How do you grip a protein along an exposed β-strand? The backbone there offers hydrogen bonds, but the strand and its neighboring helix also present a patchwork of greasy, polar and charged side chains, and a binder has to accommodate them together. That is the problem posed by our target, an HMA domain-containing protein from Pentapetalae, and our binder is a nanobody. Every structure and binding effect here is inferred by computation, not observed in an experiment.

Here is the target: MANVVEVKVGLHCEDCIKKILKAIKKIEDIETYNVDTQLNKVMVTGNVTTEQVIRVLQKIGKNATAWEDAETNK

And here is the starting nanobody: QLQLVESGGGLVQAGGSMRLSCAASGFTLDLETGWHRQAPGKQRELVAKIEGGDTDYDDSVKGRFTISRDNTKNTVYLQMNSLKVEDTAVYYCAADPFVGGQISLYWGQGTQVTVSS

Computed backbone of the complex, before any changes:
């Protein structure tokens, strides 16, 4: 099953971006990804779930939330 | 236009050598660049990657394959020595350049490597 996962996570420094990319790339069934540093948004496509992506980021010390949750308070 | 183009594949006998090239257009190869391969009936797998002079290899190719980058030609190479029949696959390069505040994964179209016994 191929999903599009979007999460909000701090992308304010080059080292943070590198750590996040390294962690995401370790997820085996990734097809594509995009990191938008202006929106603090990470998108991952593949056989992945939002919980999996959030867990991977938490292991490296990065708090991430589902993108929809970050946008619903407008 | 952002593009990765692989070349250098072909037929080689086991024990032989081959060098693959991955040339980038429209962006600079300055973040991680890697070679992946997909053998018939198998999933695509990482073979080697290079970022800022640091290299990493899958265990199955360590000591036989070398990844390198030539920034003056905006090209990444994969030198493959002591080739085995098991190395037969389509080889793809991938890069995730930082352009316009975004990082996106790009793939080349692939180049076939066939190792005959």

Numbering runs sequentially along each chain, without an antibody scheme. At the start, the binder's CDR3 loop lies along the strand, where Gly101, Ile103 and Leu105 pair backbones with target Thr37, Val35 and Tyr33, respectively. Binder Glu32 and Asp96 form salt bridges with Lys25 on the target's helix. Each variant is made from the best design so far, which we call the template.

We begin with D96Q+Q102R, and computed binding goes down. In the template, Asp96 engages target Lys25 and Tyr33, while Gln102 hydrogen-bonds to target Asn34 and Asp36. The variant cannot be placed reliably. Losing the charge facing Lys25 is a plausible cause, but the two substitutions are not separated here.

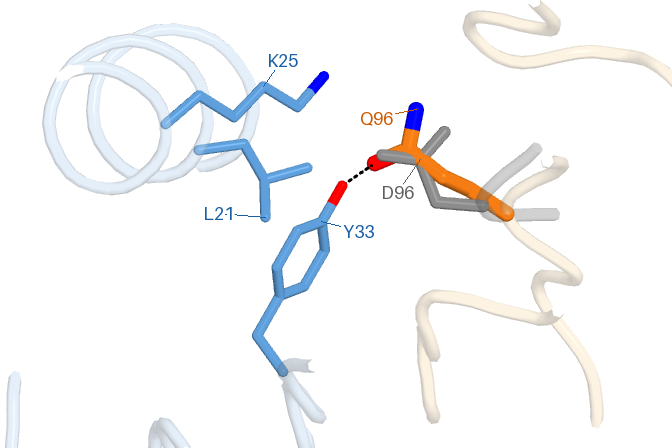
D96Q is shown with the old side chain in gray, the new one in orange, and target Leu21, Lys25 and Tyr33 in blue. Dashes in these pictures mark polar contacts in a single prediction; the text counts only contacts that most of the models share.

With I103Y+S104A, computed binding is essentially unchanged. Tyr103 keeps isoleucine's backbone bond and its contact with target Leu21, and also reaches Ile17 and Thr37. Ala104 gives up serine's hydrogen bond to target Asn34. Elsewhere, binder Gln102 settles against Asn34, while binder Phe98 leaves Thr37. These changes may cancel, and the template stays.

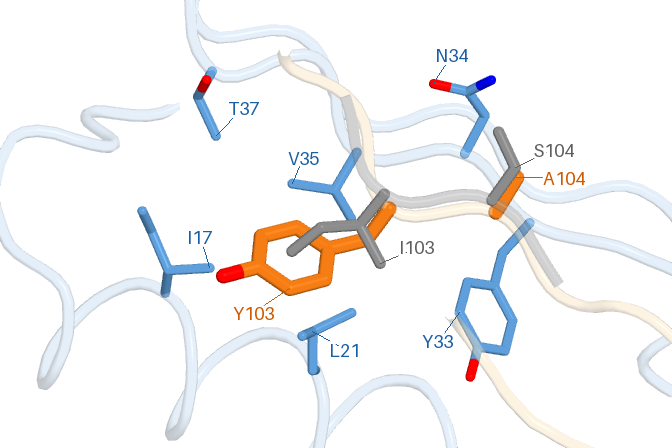
I103Y+S104A appears with target Ile17, Leu21, Asn34 and Thr37.

S104D gives a large predicted loss. Serine's hydrogen bond to target Asn34 gives way to a complex with no dependable geometry. Since the alanine variant tolerates losing that bond, the likelier trouble is the added negative charge, which is costly to strip of water without a positive partner.

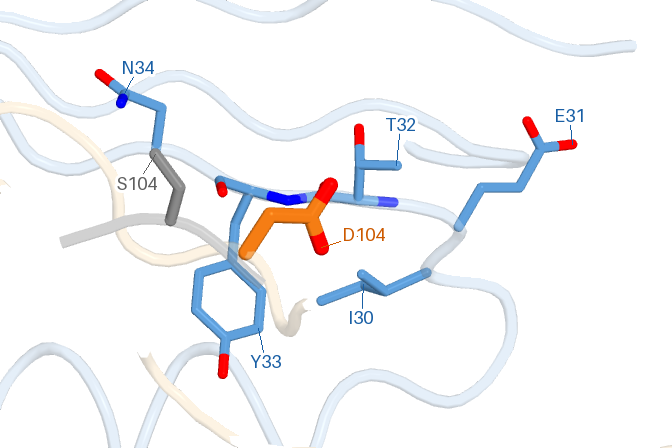
S104D is laid onto the template's pose beside target Glu31, Thr32, Tyr33 and Asn34.

The pair G101F+I103H is computed to be unfavorable. It puts a bulky ring where glycine bonds to target Thr37, and a polar ring where isoleucine meets target Leu21. Either could disturb the strand pairing, but the new contacts are too uncertain to tell us.

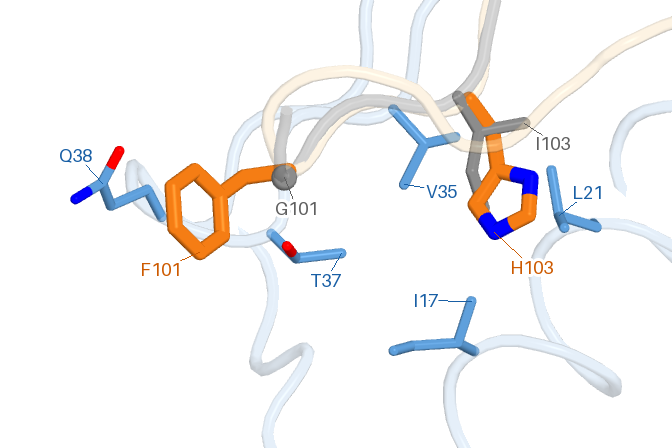
G101F+I103H is drawn with target Ile17, Leu21, Val35, Thr37 and Gln38.

Now take S104V, which leaves computed binding about level. Valine rests against target Asn34 where serine made a hydrogen bond, and binder Gln102 loses its own bond to Asn34. So those bonds appear dispensable, which supports reading the aspartate result as a charge problem. We keep serine.

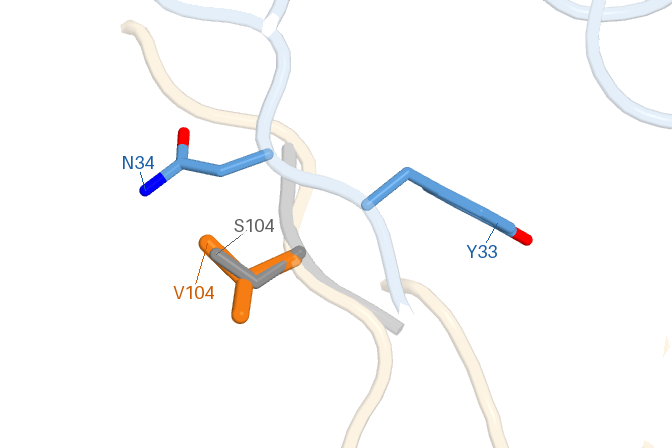
S104V sits beside target Tyr33 and Asn34.

Q102Y+I103Q makes the nanobody much less likely to bind, by the model. The substitutions remove the amide that bonds to target Asn34 and Asp36, along with the hydrocarbon touching Leu21. No trustworthy arrangement emerges. A polar glutamine may suit Leu21 poorly, though the tyrosine could also be responsible.

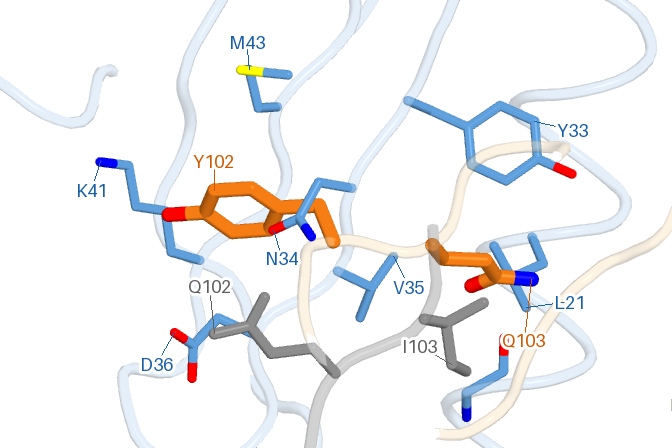
Q102Y+I103Q is overlaid on the template's pose near target Leu21, Asn34, Val35 and Asp36.

For G101Y+I103L, computed binding drops sharply. Both original residues pair with the target's backbone, at Thr37 and Val35, and the variant has no well-defined position. Leucine is still greasy, but lacks the β-branching that suits isoleucine to a strand, and tyrosine is far larger than glycine. We cannot apportion the blame.

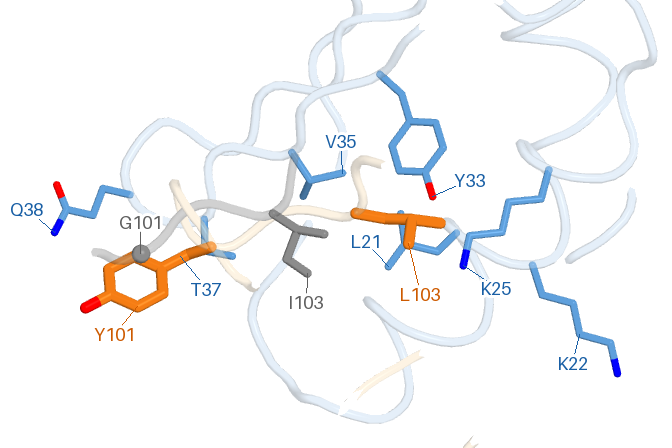
G101Y+I103L is placed on the template's pose with target Leu21, Val35, Thr37 and Gln38.

The single substitution F98L brings a predicted loss. Phenylalanine lies against target Thr37, whereas with leucine the model cannot settle on a complex. Hydrophobicity alone seems insufficient here; the ring's reach or flat face may matter.

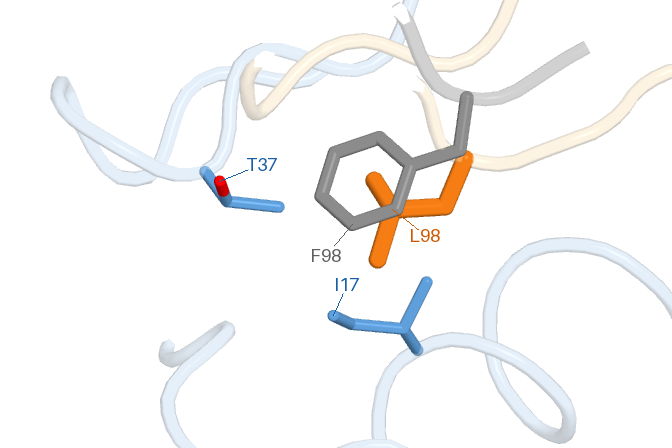
F98L is shown with target Ile17 and Thr37.

With L105I, computed binding goes up. Isoleucine still lies against target Tyr33, although leucine's backbone hydrogen bond to it is gone. Farther away, binder Leu31 now touches target Lys18, and binder Phe98 reaches target Ile17. Moving a branch point may let the nanobody seat better against the helix. This variant becomes the template.

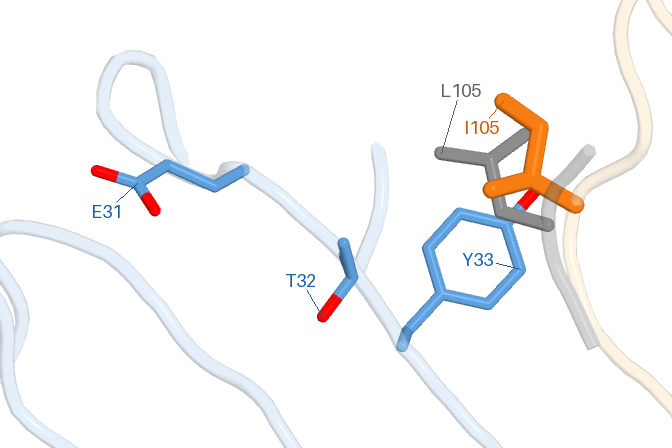
L105I appears beside target Glu31, Thr32 and Tyr33.

On that background, G100R+G101H is computed to be unfavorable. Position 100 makes no lasting target contact as either glycine or arginine. His101 preserves the backbone bonds to target Thr37 and adds contact with Gln38, but binder Phe98 loses its hold on target Ile17.

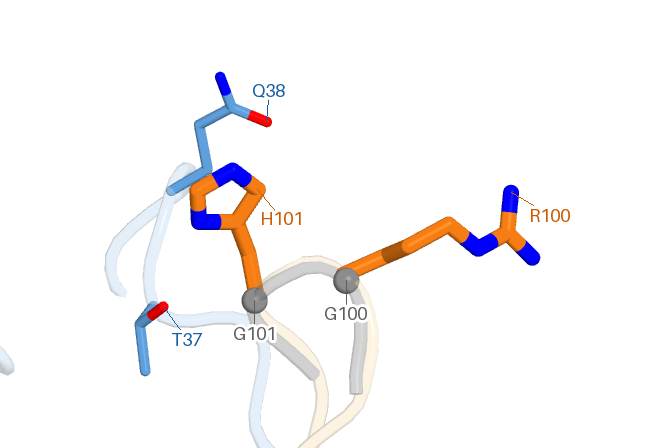
G100R+G101H is drawn near target Thr37 and Gln38.

What about G101H alone? Computed binding goes down, so the arginine is not needed for a loss. Histidine keeps glycine's backbone bonds, leans on target Gln38, and hydrogen-bonds to Asp36 and Gln38. Yet binder Phe98 separates from both Ile17 and Thr37 of the target. The new polar contacts may not repay that lost packing.

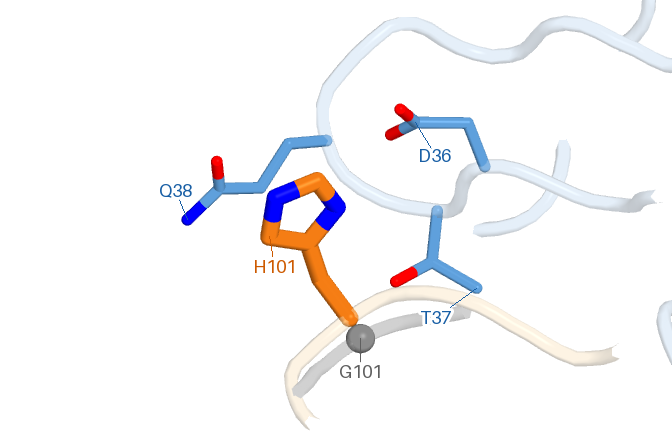
G101H is shown with target Asp36, Thr37 and Gln38.

Next comes G101H+I105P, a predicted gain. His101 again keeps the bonds to target Thr37 and touches Gln38, and binder Phe98 again loses target Ile17. Proline, like isoleucine, rests on target Tyr33. Because histidine alone is unfavorable, the comparison points to proline, at least in this pairing. The contacts do not explain why, though its ring may hold the loop in a suitable shape. Both substitutions enter the template.

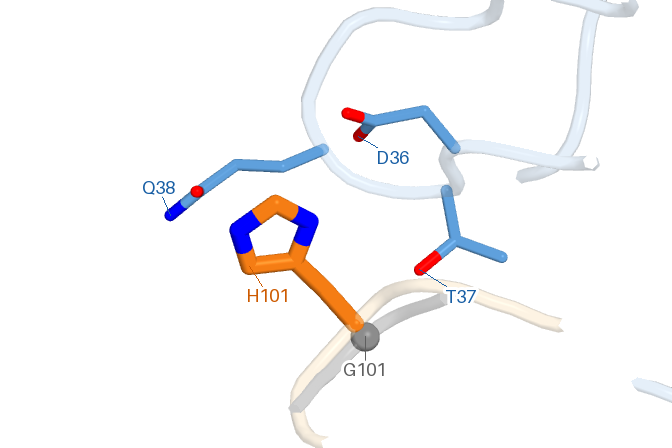
G101H, from G101H+I105P, appears with target Asp36, Thr37 and Gln38.

P105F sends computed binding steeply down. Where proline sits against target Tyr33, phenylalanine yields no reliable complex. You might expect two aromatic rings to pair well, but the extra bulk, the loss of backbone restraint, or both seem to count for more.

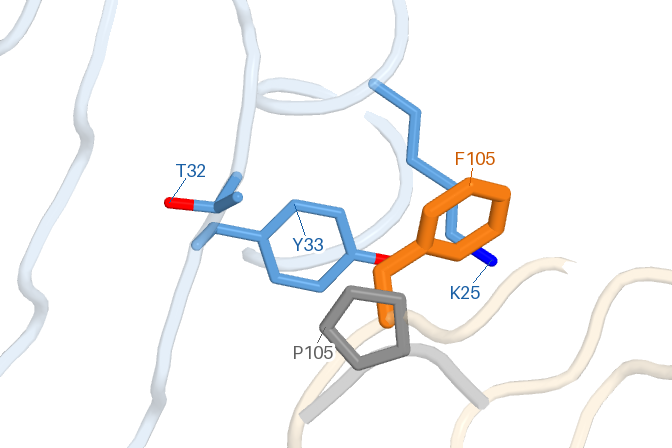
P105F is drawn beside target Lys25, Thr32 and Tyr33.

D54Y+P105E is computed to be strongly unfavorable. Binder position 54, in CDR2, has no persistent target contact before or after. Glu105 still touches target Tyr33, but binder Asp96 no longer packs against that ring. A flexible, charged replacement for proline is the likelier culprit, though it is not tested alone.

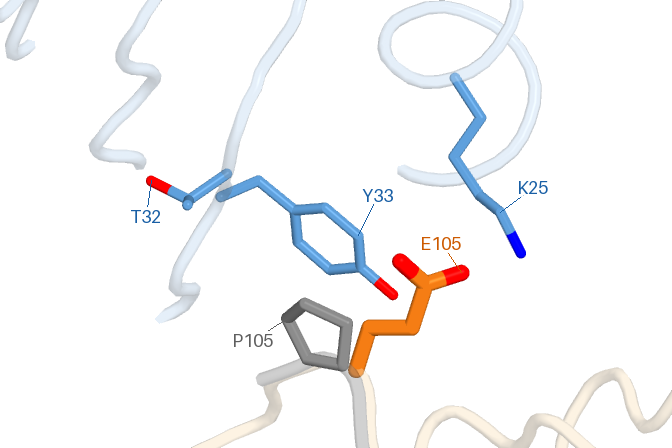
P105E is shown near target Lys25, Thr32 and Tyr33.

D96G produces a large predicted loss. Glycine removes the side chain that forms a salt bridge with target Lys25 and both bonds to and presses against Tyr33, and the binder's placement becomes uncertain. This time position 96 is isolated, suggesting that its aspartate is an anchor.

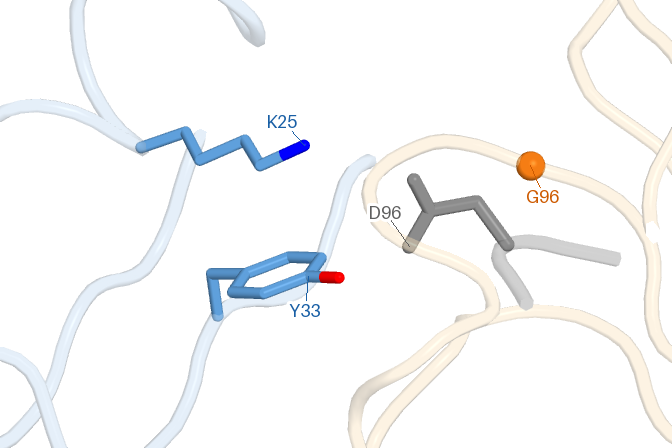
D96G appears with target Lys25 and Tyr33.

With Q102S+P105L, the design is far less likely to bind, by the model. The short serine only grazes the strand, losing glutamine's hydrogen bonds to target Asn34 and Asp36. Leucine restores backbone pairing with target Tyr33 and adds contacts to Thr32, and binder Trp107 bonds to the backbone of target Glu31. Meanwhile, binder Ile103 loses its packing against target Val35. Extra bonds at one end of the strand apparently cannot cover the losses, to which either substitution may contribute.

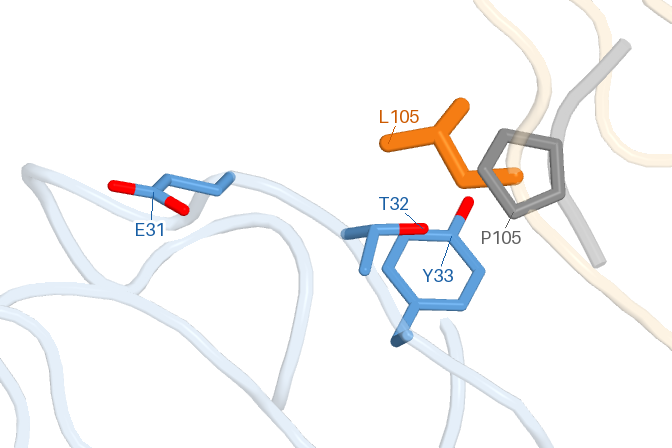
P105L is drawn with target Glu31, Thr32 and Tyr33.

For F98Y+Q102R, computed binding rises. Tyr98 keeps the ring against target Thr37, adds a hydrogen bond to it, and regains Ile17. Arg102 trades glutamine's hydrogen bonds for a salt bridge with target Asp36, while binder Ser104 loses its bond to Asn34. Both substitutions make chemical sense, but neither can claim the credit alone. Arginine's presence here does hint that D96Q drove our first variant's loss. Both are carried forward.

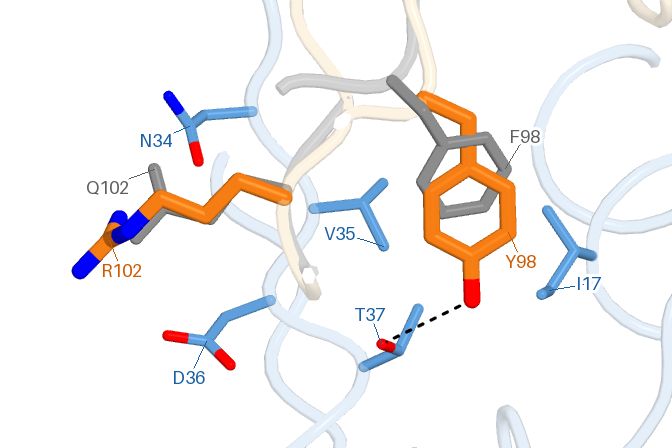
F98Y+Q102R is shown with target Ile17, Asn34, Asp36 and Thr37.

That variant is the best design overall. It carries F98Y+G101H+Q102R+I105P, shows a large predicted gain over the start, and has a confidently modelled interface.

Here is its sequence: QLQLVESGGGLVQAGGSMRLSCAASGFTLDLETGWHRQAPGKQRELVAKIEGGDTDYDDSVKGRFTISRDNTKNTVYLQMNSLKVEDTAVYYCAADPYVGHRISPYWGQGTQVTVSS

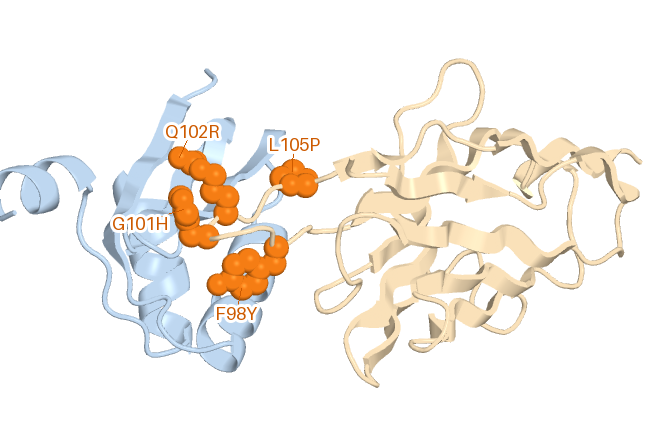
The whole final complex has the target in pale blue, the binder in pale orange, and the side chains changed from the start as orange spheres.

So what does this target want from a binder? The predictions favor a CDR3 that pairs its backbone with target Val35 and Thr37 through positions 103 and 101, with complementary charges on either side. Binder Asp96 and Glu32 face target Lys25, and binder Arg102 faces target Asp36. Binder Leu31 and Glu51 add contact with target Lys18.

They also favor an aromatic ring at 98 against target Ile17 and Thr37, a largely nonpolar side chain such as isoleucine at 103 against Leu21, and a compact, restrained residue at 105 against Tyr33, with proline faring best. Position 104 accepts small neutral residues. Histidine at 101 is carried along with proline but shows no benefit alone.

What they discourage is removing the acid at 96, adding one at 104, shrinking the ring at 98 to leucine, or putting phenylalanine at 105. Polar replacements such as glutamine or histidine at 103, phenylalanine or tyrosine at 101, and glutamate at 105 also look risky, though that evidence comes only from paired substitutions.